# Designing a minibinder against Lactobacillus thiamine diphosphokinase

Target sequence: MKAWALLGAPKQLWPNDLKKQLLAAKKNGDLIIGVDRGTYLLEEMGIKADLAEGDFDSLQKNELAAIEKNVNDIRYSLPEKDLTDAEMVIRCAFIDYHTSHLSLFGATGGRLDHFLSNLFMVLKPGFNQFAESIELIDQQNSIRFYNNGQHLIEKLPTYKYFGVIPLTAVQNLKITGAKYNLTDFSGNNPVSFSSNEFLPNKDQFELSFKKGTVAVIQSRDIDRFQNIK

Starting binder: VDDDDVVAVVVSLKRVGEDDGTVTYDVEVVFYYPDLTILDSASDRLTLNYNDDDDDDDDDNFRRRLRLIRRLMRRLRRRIRRRRRR

Predicted structure:
């Protein structure tokens, strides 16, 4: 069972096929999670959330009543919380529901400090154990995380570019089988090795490093204006 | 156990039954440590009424859940204080 969560970023930043993906996930028996406004947005799409999560004090009486009427599992964080909504979703998905993978939609764009919190959460104690099972997805990007070791990175459909971004100090970072390889890099600060590509007719590259956590972002261009005639 | 060790307080409502416009939930309040392990929890059952013709049910449901949550919170905070005195 996998988990699929919708946070509250604007619809313009969603993957074009978000509703199709969520409907397929629901048919597979996967967990559908609504977060704050994301719960309302799922309802607008006609998708019943299995889990709703958010701030108890931020909900209006009628909003809470509607969620409670339609959702079987509802989680509220109280005013003293020190965790973000995305961090709460990680707890629910992996610890409570034992899902194998979490896809987060609506977690990018809008306020950048919120995005950075979502990006860095896999570095926190108690969260890092789930890093390799978490993906942040929007219209243009897929963000996945890797702890030290050897990894075979598969090309996602429709994505042309990738970046390799150490989020921590790293040792012996190596990229092989890509358009731009990296033989051996060690550094103490975050850095972005951006604008890389898979080789023609290759659907994989290899990533390895001995210390740290690395984000790999696969991305594509948005060609919206070329379709306007 | 120190109050500073609590990272989050989470309330869970899990639907366990439905009968004639009412819904019954298992309500649980959980206090977590910084590493997301459970410090303590308390639970009780809550029945809410969802009659679509009566907006007063929304107000009553809001008060009922808030009262229960606050009661469970007080129970947990009292337990935590007792542990610290040992």
């Amino acid at each position: 069972m996998k988990a699929w969560a919708l946070l509250g970023a604007p619809k313009q930043l969603w993957p074009n096929d978000l509703k199709k993906q969520l409907l397929a996930a629901k048919k597979n028996g996967d967990l559908i999670i609504g977060v704050d406004r994301g719960t309302y947005l799922l309802e607008e799409m006609g998708i019943k959330a299995d889990l709703a999560e958010g701030d108890f004090d931020s909900l209006q009486k009628n909003e809470l009543a509607a969620i409670e009427k339609n959702v079987n599992d509802i989680r509220y964080s109280l005013p003293e919380k020190d965790l973000t909504d995305a961090e709460m979703v990680i707890r629910c998905a992996f610890i409570d529901y034992h899902t194998s993978h979490l896809s987060l939609f609506g977690a990018t764009g809008g306020r950048l400090d919120h995005f950075l919190s979502n990006l860095f959460m896999v570095l926190k104690p108690g969260f890092n154990q789930f890093a390799e099972s978490i993906e942040l997805i929007d219209q243009q990007n897929s963000i996945r995380f890797y702890n030290n070791g050897q990894h075979l990175i598969e090309k996602l459909p429709t994505y042309k570019y990738f970046g390799v971004i150490p989020l921590t100090a790293v040792q012996n970072l190596k990229i092989t089988g890509a358009k731009y390889n990296l033989t051996d890099f060690s550094g103490n600060n975050p850095v972005s090795f951006s604008s890389n590509e898979f080789l023609p007719n290759k659907d994989q590259f290899e990533l390895s490093f001995k210390k740290g956590t690395v984000a790999v972002i696969q991305s594509r261009d948005i060609d919206r204006f070329q379709n306007i005639k | 156990v120190d109050d500073d060790d609590v990272v989050a307080v989470v309330v869970s409502l899990k639907r366990v039954g439905e009968d004639d416009g009412t819904v019954t939930y298992d309500v649980e309040v959980v206090f977590y440590y910084p590493d997301l392990t459970i410090l303590d929890s308390a639970s009780d059952r809550l029945t809410l009424n969802y009659n679509d013709d009566d907006d007063d049910d929304d107000d009553d449901n809001f008060r009922r859940r808030l009262r229960l949550i606050r009661r469970l919170m007080r129970r947990l905070r009292r337990r935590i204080r007792r542990r610290r005195r040992r």

All structures and binding effects here are computed rather than measured, and may be mistaken.

## Y32I, D52E and R65I

In this binder, these mutations leave predicted binding about unchanged. I32, on the second strand, still leans against target R91 but cannot hydrogen-bond to it. On the helix, I65 gives up a salt bridge to target E68, while loop residue E52 makes no lasting contact. Both lost bonds seem dispensable in this combination.

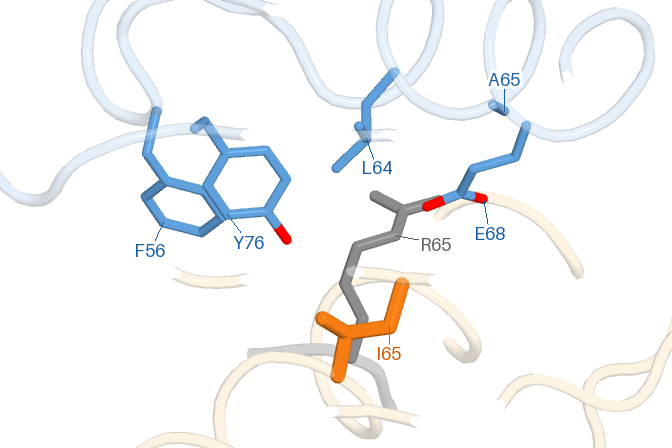
R65I near target L64 and E68, with the old side chain gray, the new one orange and target residues blue. Here and below, any dashes link polar atoms that lie close in one sampled model; the discussion ignores those that don't recur across predictions.

## V7A, D52S and F62R

The modelled interaction keeps roughly the strength of the working design, still the starting sequence. A7, on the first strand, forms a backbone hydrogen bond with target D82, but helix residue R62 brings positive charge near target K61. These effects may cancel. S52 stays clear of the target.

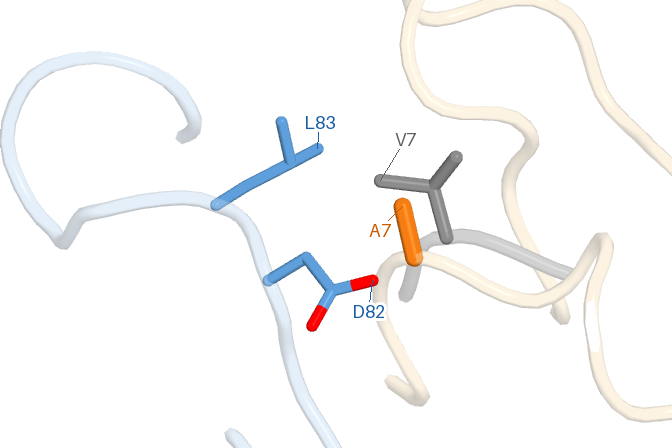
V7A beside target D82 and L83.

## V10L, R15D and L48Y

With these mutations in place, the binder is predicted to underperform the working design. On the first strand, R15 hydrogen-bonds to target N72 and the backbone of target E68 and K69. The shorter, acidic D15 keeps only the backbone pairing with N72, a plausible cause of the decline. L10 adds contact with target R75, and Y48 only grazes target E68.

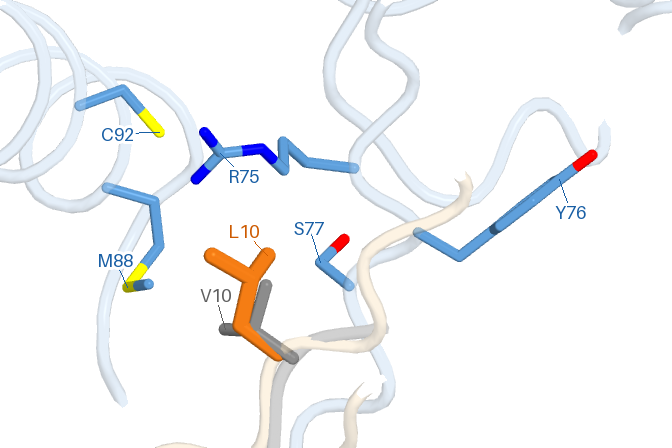
V10L among target R75, S77 and M88.

## V7G, K14Y and L66Y

These mutations likely make a looser binder than the working design. The mutant has no reliable modelled pose, so contacts cannot explain the result. Beforehand, binder K14 rests against target D73, and helix residue L66 against target F56.

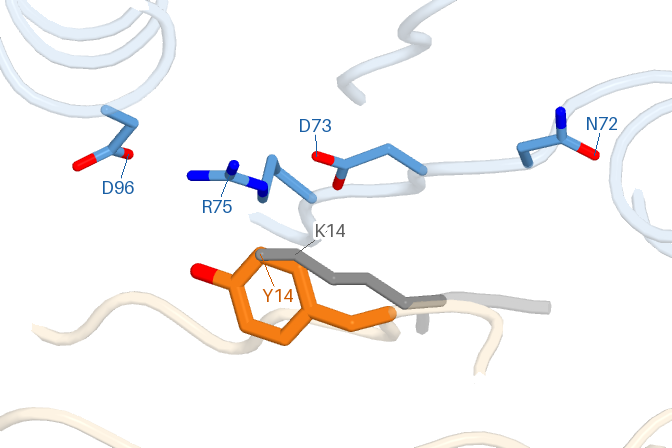
K14Y near target N72, D73 and R75.

## V9Q, Y25R and F62E

Predicted binding holds about steady. Q9 preserves the first strand's backbone bond to target L78. R25, on the second strand, extends hydrogen bonding from the backbone of target E68 to V71 and N72, and E62 forms a salt bridge with target K61. The extra polar bonds bring no net gain, perhaps because they compete with water.

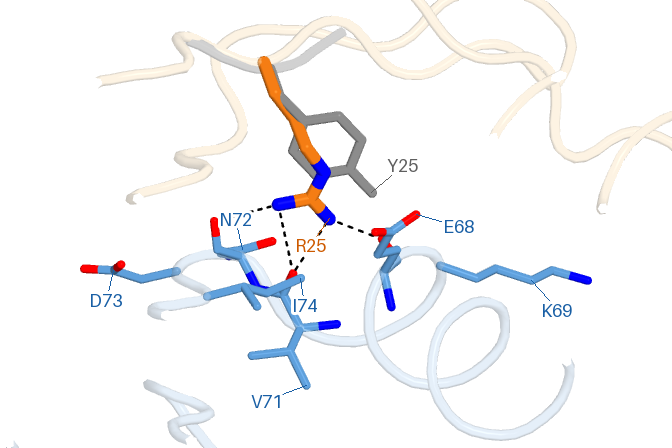
Y25R beside target E68, V71 and N72.

## V9I, Y25F and L36I

This mutant's computed interaction gains strength over the working design, and all three mutations carry forward. I9 retains the pairing with target L78. F25 lies against target E68 instead of bonding to its backbone. Loop residue I36 leaves target L83 and nestles among R91, I95, G126 and F127. A better nonpolar fit may help, though no mutation is isolated.

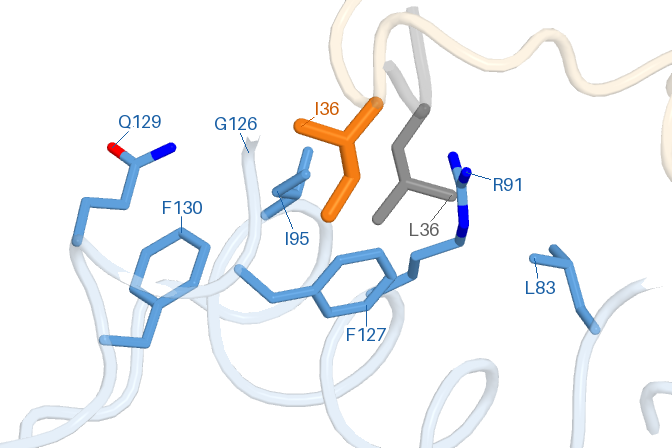
L36I among target R91, I95, G126 and F127.

## I36Y and M73F

With this pair, the binder is predicted to fall far below the working design. Y36 abandons target R91 and I95, touching L83 and F127, while helix residue F73 still meets target L78. The first strand loses backbone bonds to target L78 and D82, suggesting that the added bulk pries it away.

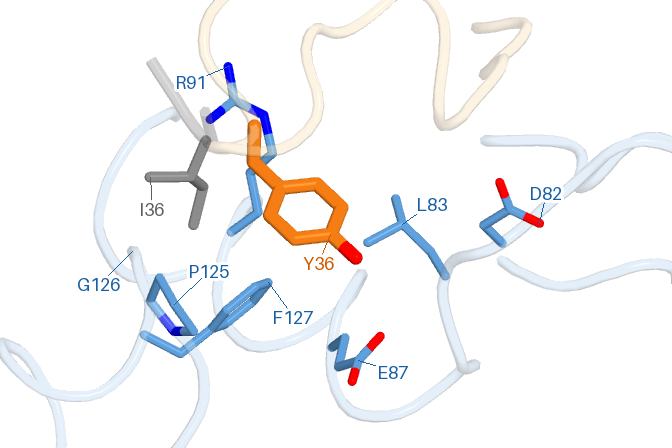
I36Y near target L83, R91 and F127.

## Y50I and R65L

This pair likely makes the binder neither tighter nor looser. Loop residue I50 replaces a hydrogen bond to target E68 with simple contact, and L65 trades its E68 salt bridge for contact with target L64. Nonpolar packing may compensate for the lost bonds.

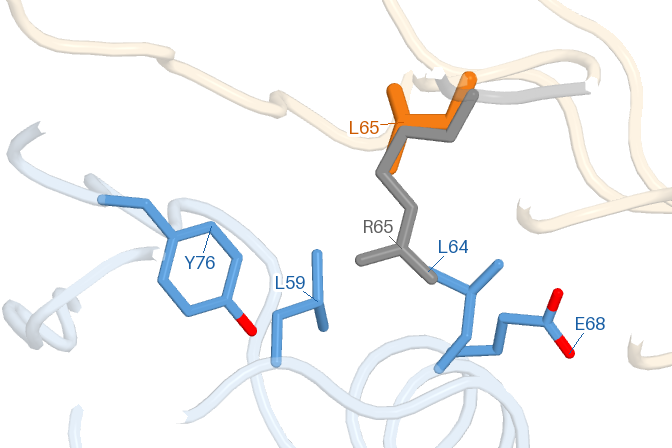
R65L near target L64 and E68.

## Y32F and M73I

In this binder, the pair reduces predicted binding. F32 keeps contact with target R91 but loses M88. The branched I73 scarcely reaches target L78, which the longer, flexible methionine covers. Either loss could matter.

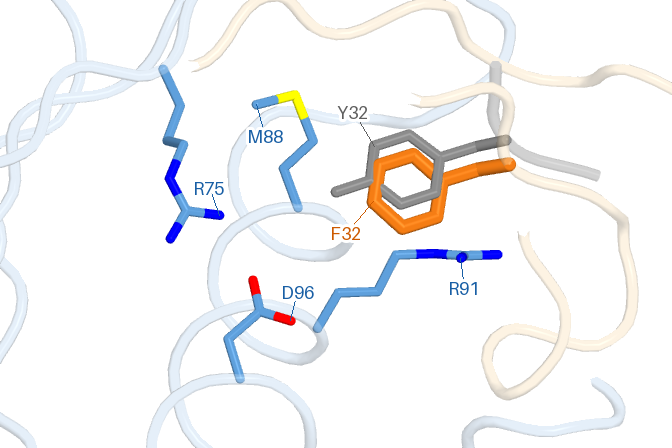
Y32F near target M88 and R91.

## Y33M, D59F and R65V

The modelled interaction loses strength against the working design. Loop position 33 loses a backbone hydrogen bond to target R91, and helix positions 59 and 65 lose salt bridges to target K61 and E68. None of the replacements holds a contact. Since earlier mutants tolerate losing R65, the other mutations or the combined loss may be responsible.

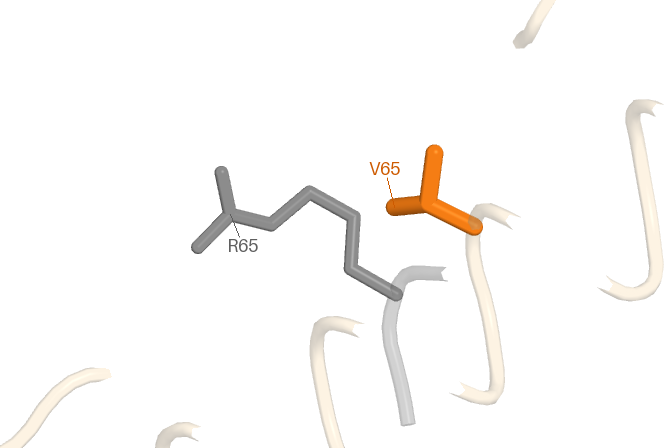
R65V, with the old binder laid onto the new pose and no target residue close enough to draw.

## K14N and Y50F

With these two mutations, the binder is expected to underperform the working design. N14 only brushes target D73, which lysine lies against, although it removes a like charge near target R75. F50 drops the hydrogen bond to target E68 but spreads across A65, E68 and K69.

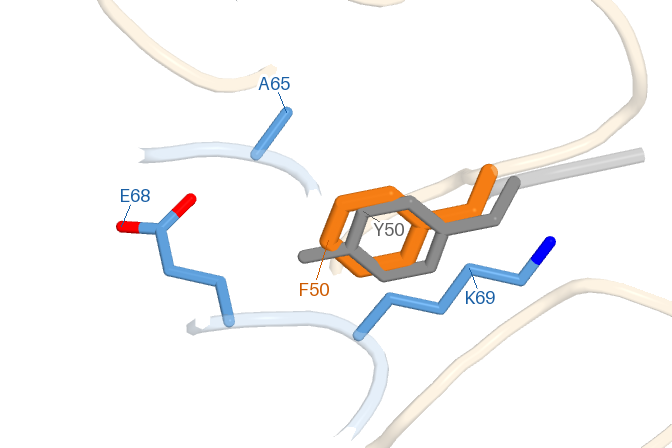
Y50F beside target A65, E68 and K69.

## K14N, Y33L and R84E

These mutations likely loosen binding relative to the working design. N14 again withdraws from target D73, and L33 lacks the backbone bond to target R91. Helix position 84 has no steady contact in either form. The repeated decline with K14N suggests that lysine's length and charge suit the acidic D73.

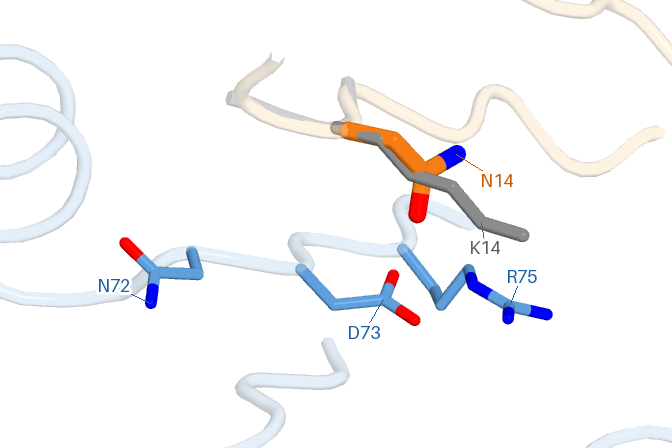
K14N near target N72, D73 and R75.

## V7A and Y50F

This pair boosts predicted binding, and both mutations join the working design. A7 keeps valine's backbone bond to target D82 and its contact with L83. F50 again lies across target A65, E68 and K69. Because V7A earlier appears in a neutral mutant, the broader ring contact may drive the gain, with K14N masking it before. Neither mutation is tested alone.

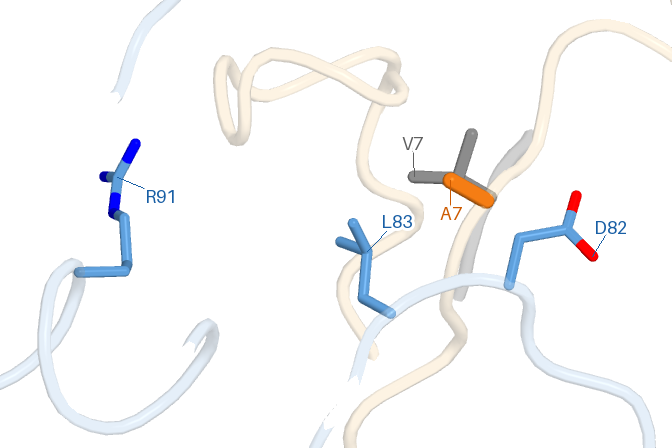
V7A next to target D82 and L83.

## F25Y, Y32F and D59Y

The computed interaction is weaker than the working design's. Y25 regains its hydrogen bond to the backbone of target E68, but binder F50 slips off target A65 and E68. F32 retains target M88 and R91, while Y59 forfeits the salt bridge to target K61. Either disturbing F50 or losing that bridge could account for the drop.

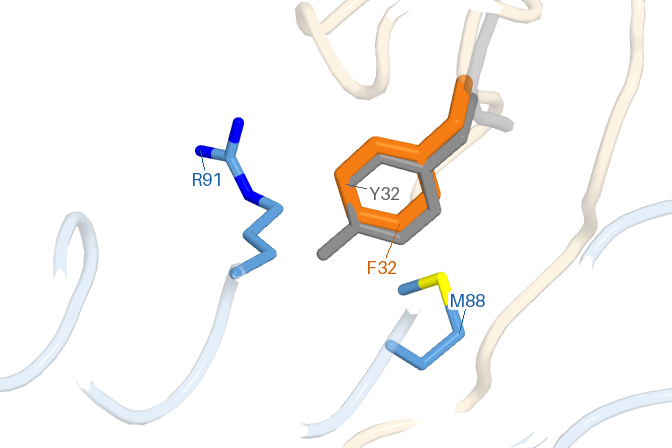
Y32F against target M88 and R91.

## I9F, K14Q and I36D

With these mutations, the binder is predicted to trail the working design by a wide margin. F9 loses the backbone bond to target L78, and binder A7 detaches from target D82 and L83. Q14 still touches target D73. D36 gains a salt bridge to target R91 but loses I95. Disrupted strand pairing and a charge in a partly nonpolar patch are both plausible causes.

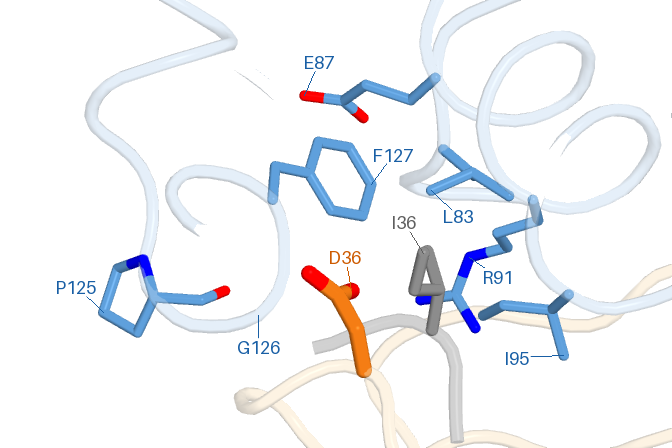
I36D among target R91, I95 and F127.

## V6R, R15E and T37F

These mutations likely make a much looser binder. E15 keeps its backbone pairing with target N72 but, like aspartate, loses the bonds to the backbone of target E68 and K69. An acid cannot replace arginine as a donor to carbonyl oxygens, which may explain the loss. In the loops, R6 only skims target D82, and F37 makes no lasting contact.

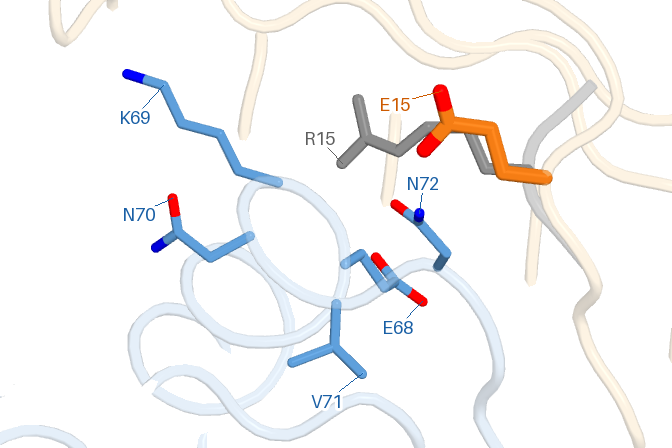
R15E near target E68, K69 and N72.

## D3L, V23I and P34A

In this binder, these mutations improve predicted binding, and all are kept. On the second strand, I23 reaches target K69, which valine does not. In the loops, L3 stays off the target and A34, like proline, only grazes target L83 and F127. The new contact may help, but contacts reveal no role for the other two mutations.

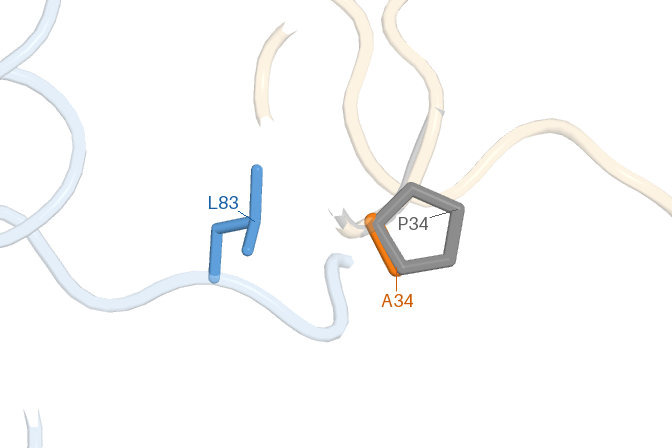
P34A near target L83.

## The final design

This last mutant is the best overall, carrying D3L, V7A, V9I, V23I, Y25F, P34A, L36I and Y50F. It is predicted to bind far better than the start, with a confidently modelled interface.

Final sequence: VDLDDVAAIVVSLKRVGEDDGTITFDVEVVFYYADITILDSASDRLTLNFNDDDDDDDDDNFRRRLRLIRRLMRRLRRRIRRRRRR

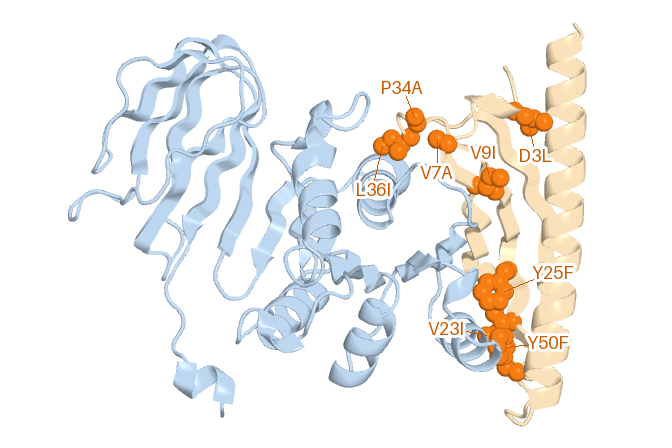
The final complex, with the target pale blue, the binder pale orange and side chains that differ from the start as orange spheres.

## What this target wants

The predictions favor a binder strand, positions 7 to 15, whose backbone pairs with target D82, L78, Y76, I74 and N72. Alanine suits binder position 7 and isoleucine position 9. Lysine at 14 lies against target D73, and arginine at 15 bonds to the target backbone at E68 and K69.

Around that strand, they favor well-fitted nonpolar side chains: binder I23, F25 and F50 over the target helix spanning A65 to K69, I36 against target R91, I95 and F127, and M73 on target L78. Tyrosine at 32 and 33 and the D59 salt bridge to target K61 appear worth keeping, while binder positions 52, 62 and 65 tolerate some variety.

Mutations always come in groups here, so individual effects remain inferences. With that caveat, the predictions disfavor acids at binder positions 15 and 36, aromatic rings at 9, 36, 59 and 73, and replacing K14. Extra hydrogen bonds or salt bridges do not reliably improve predicted binding.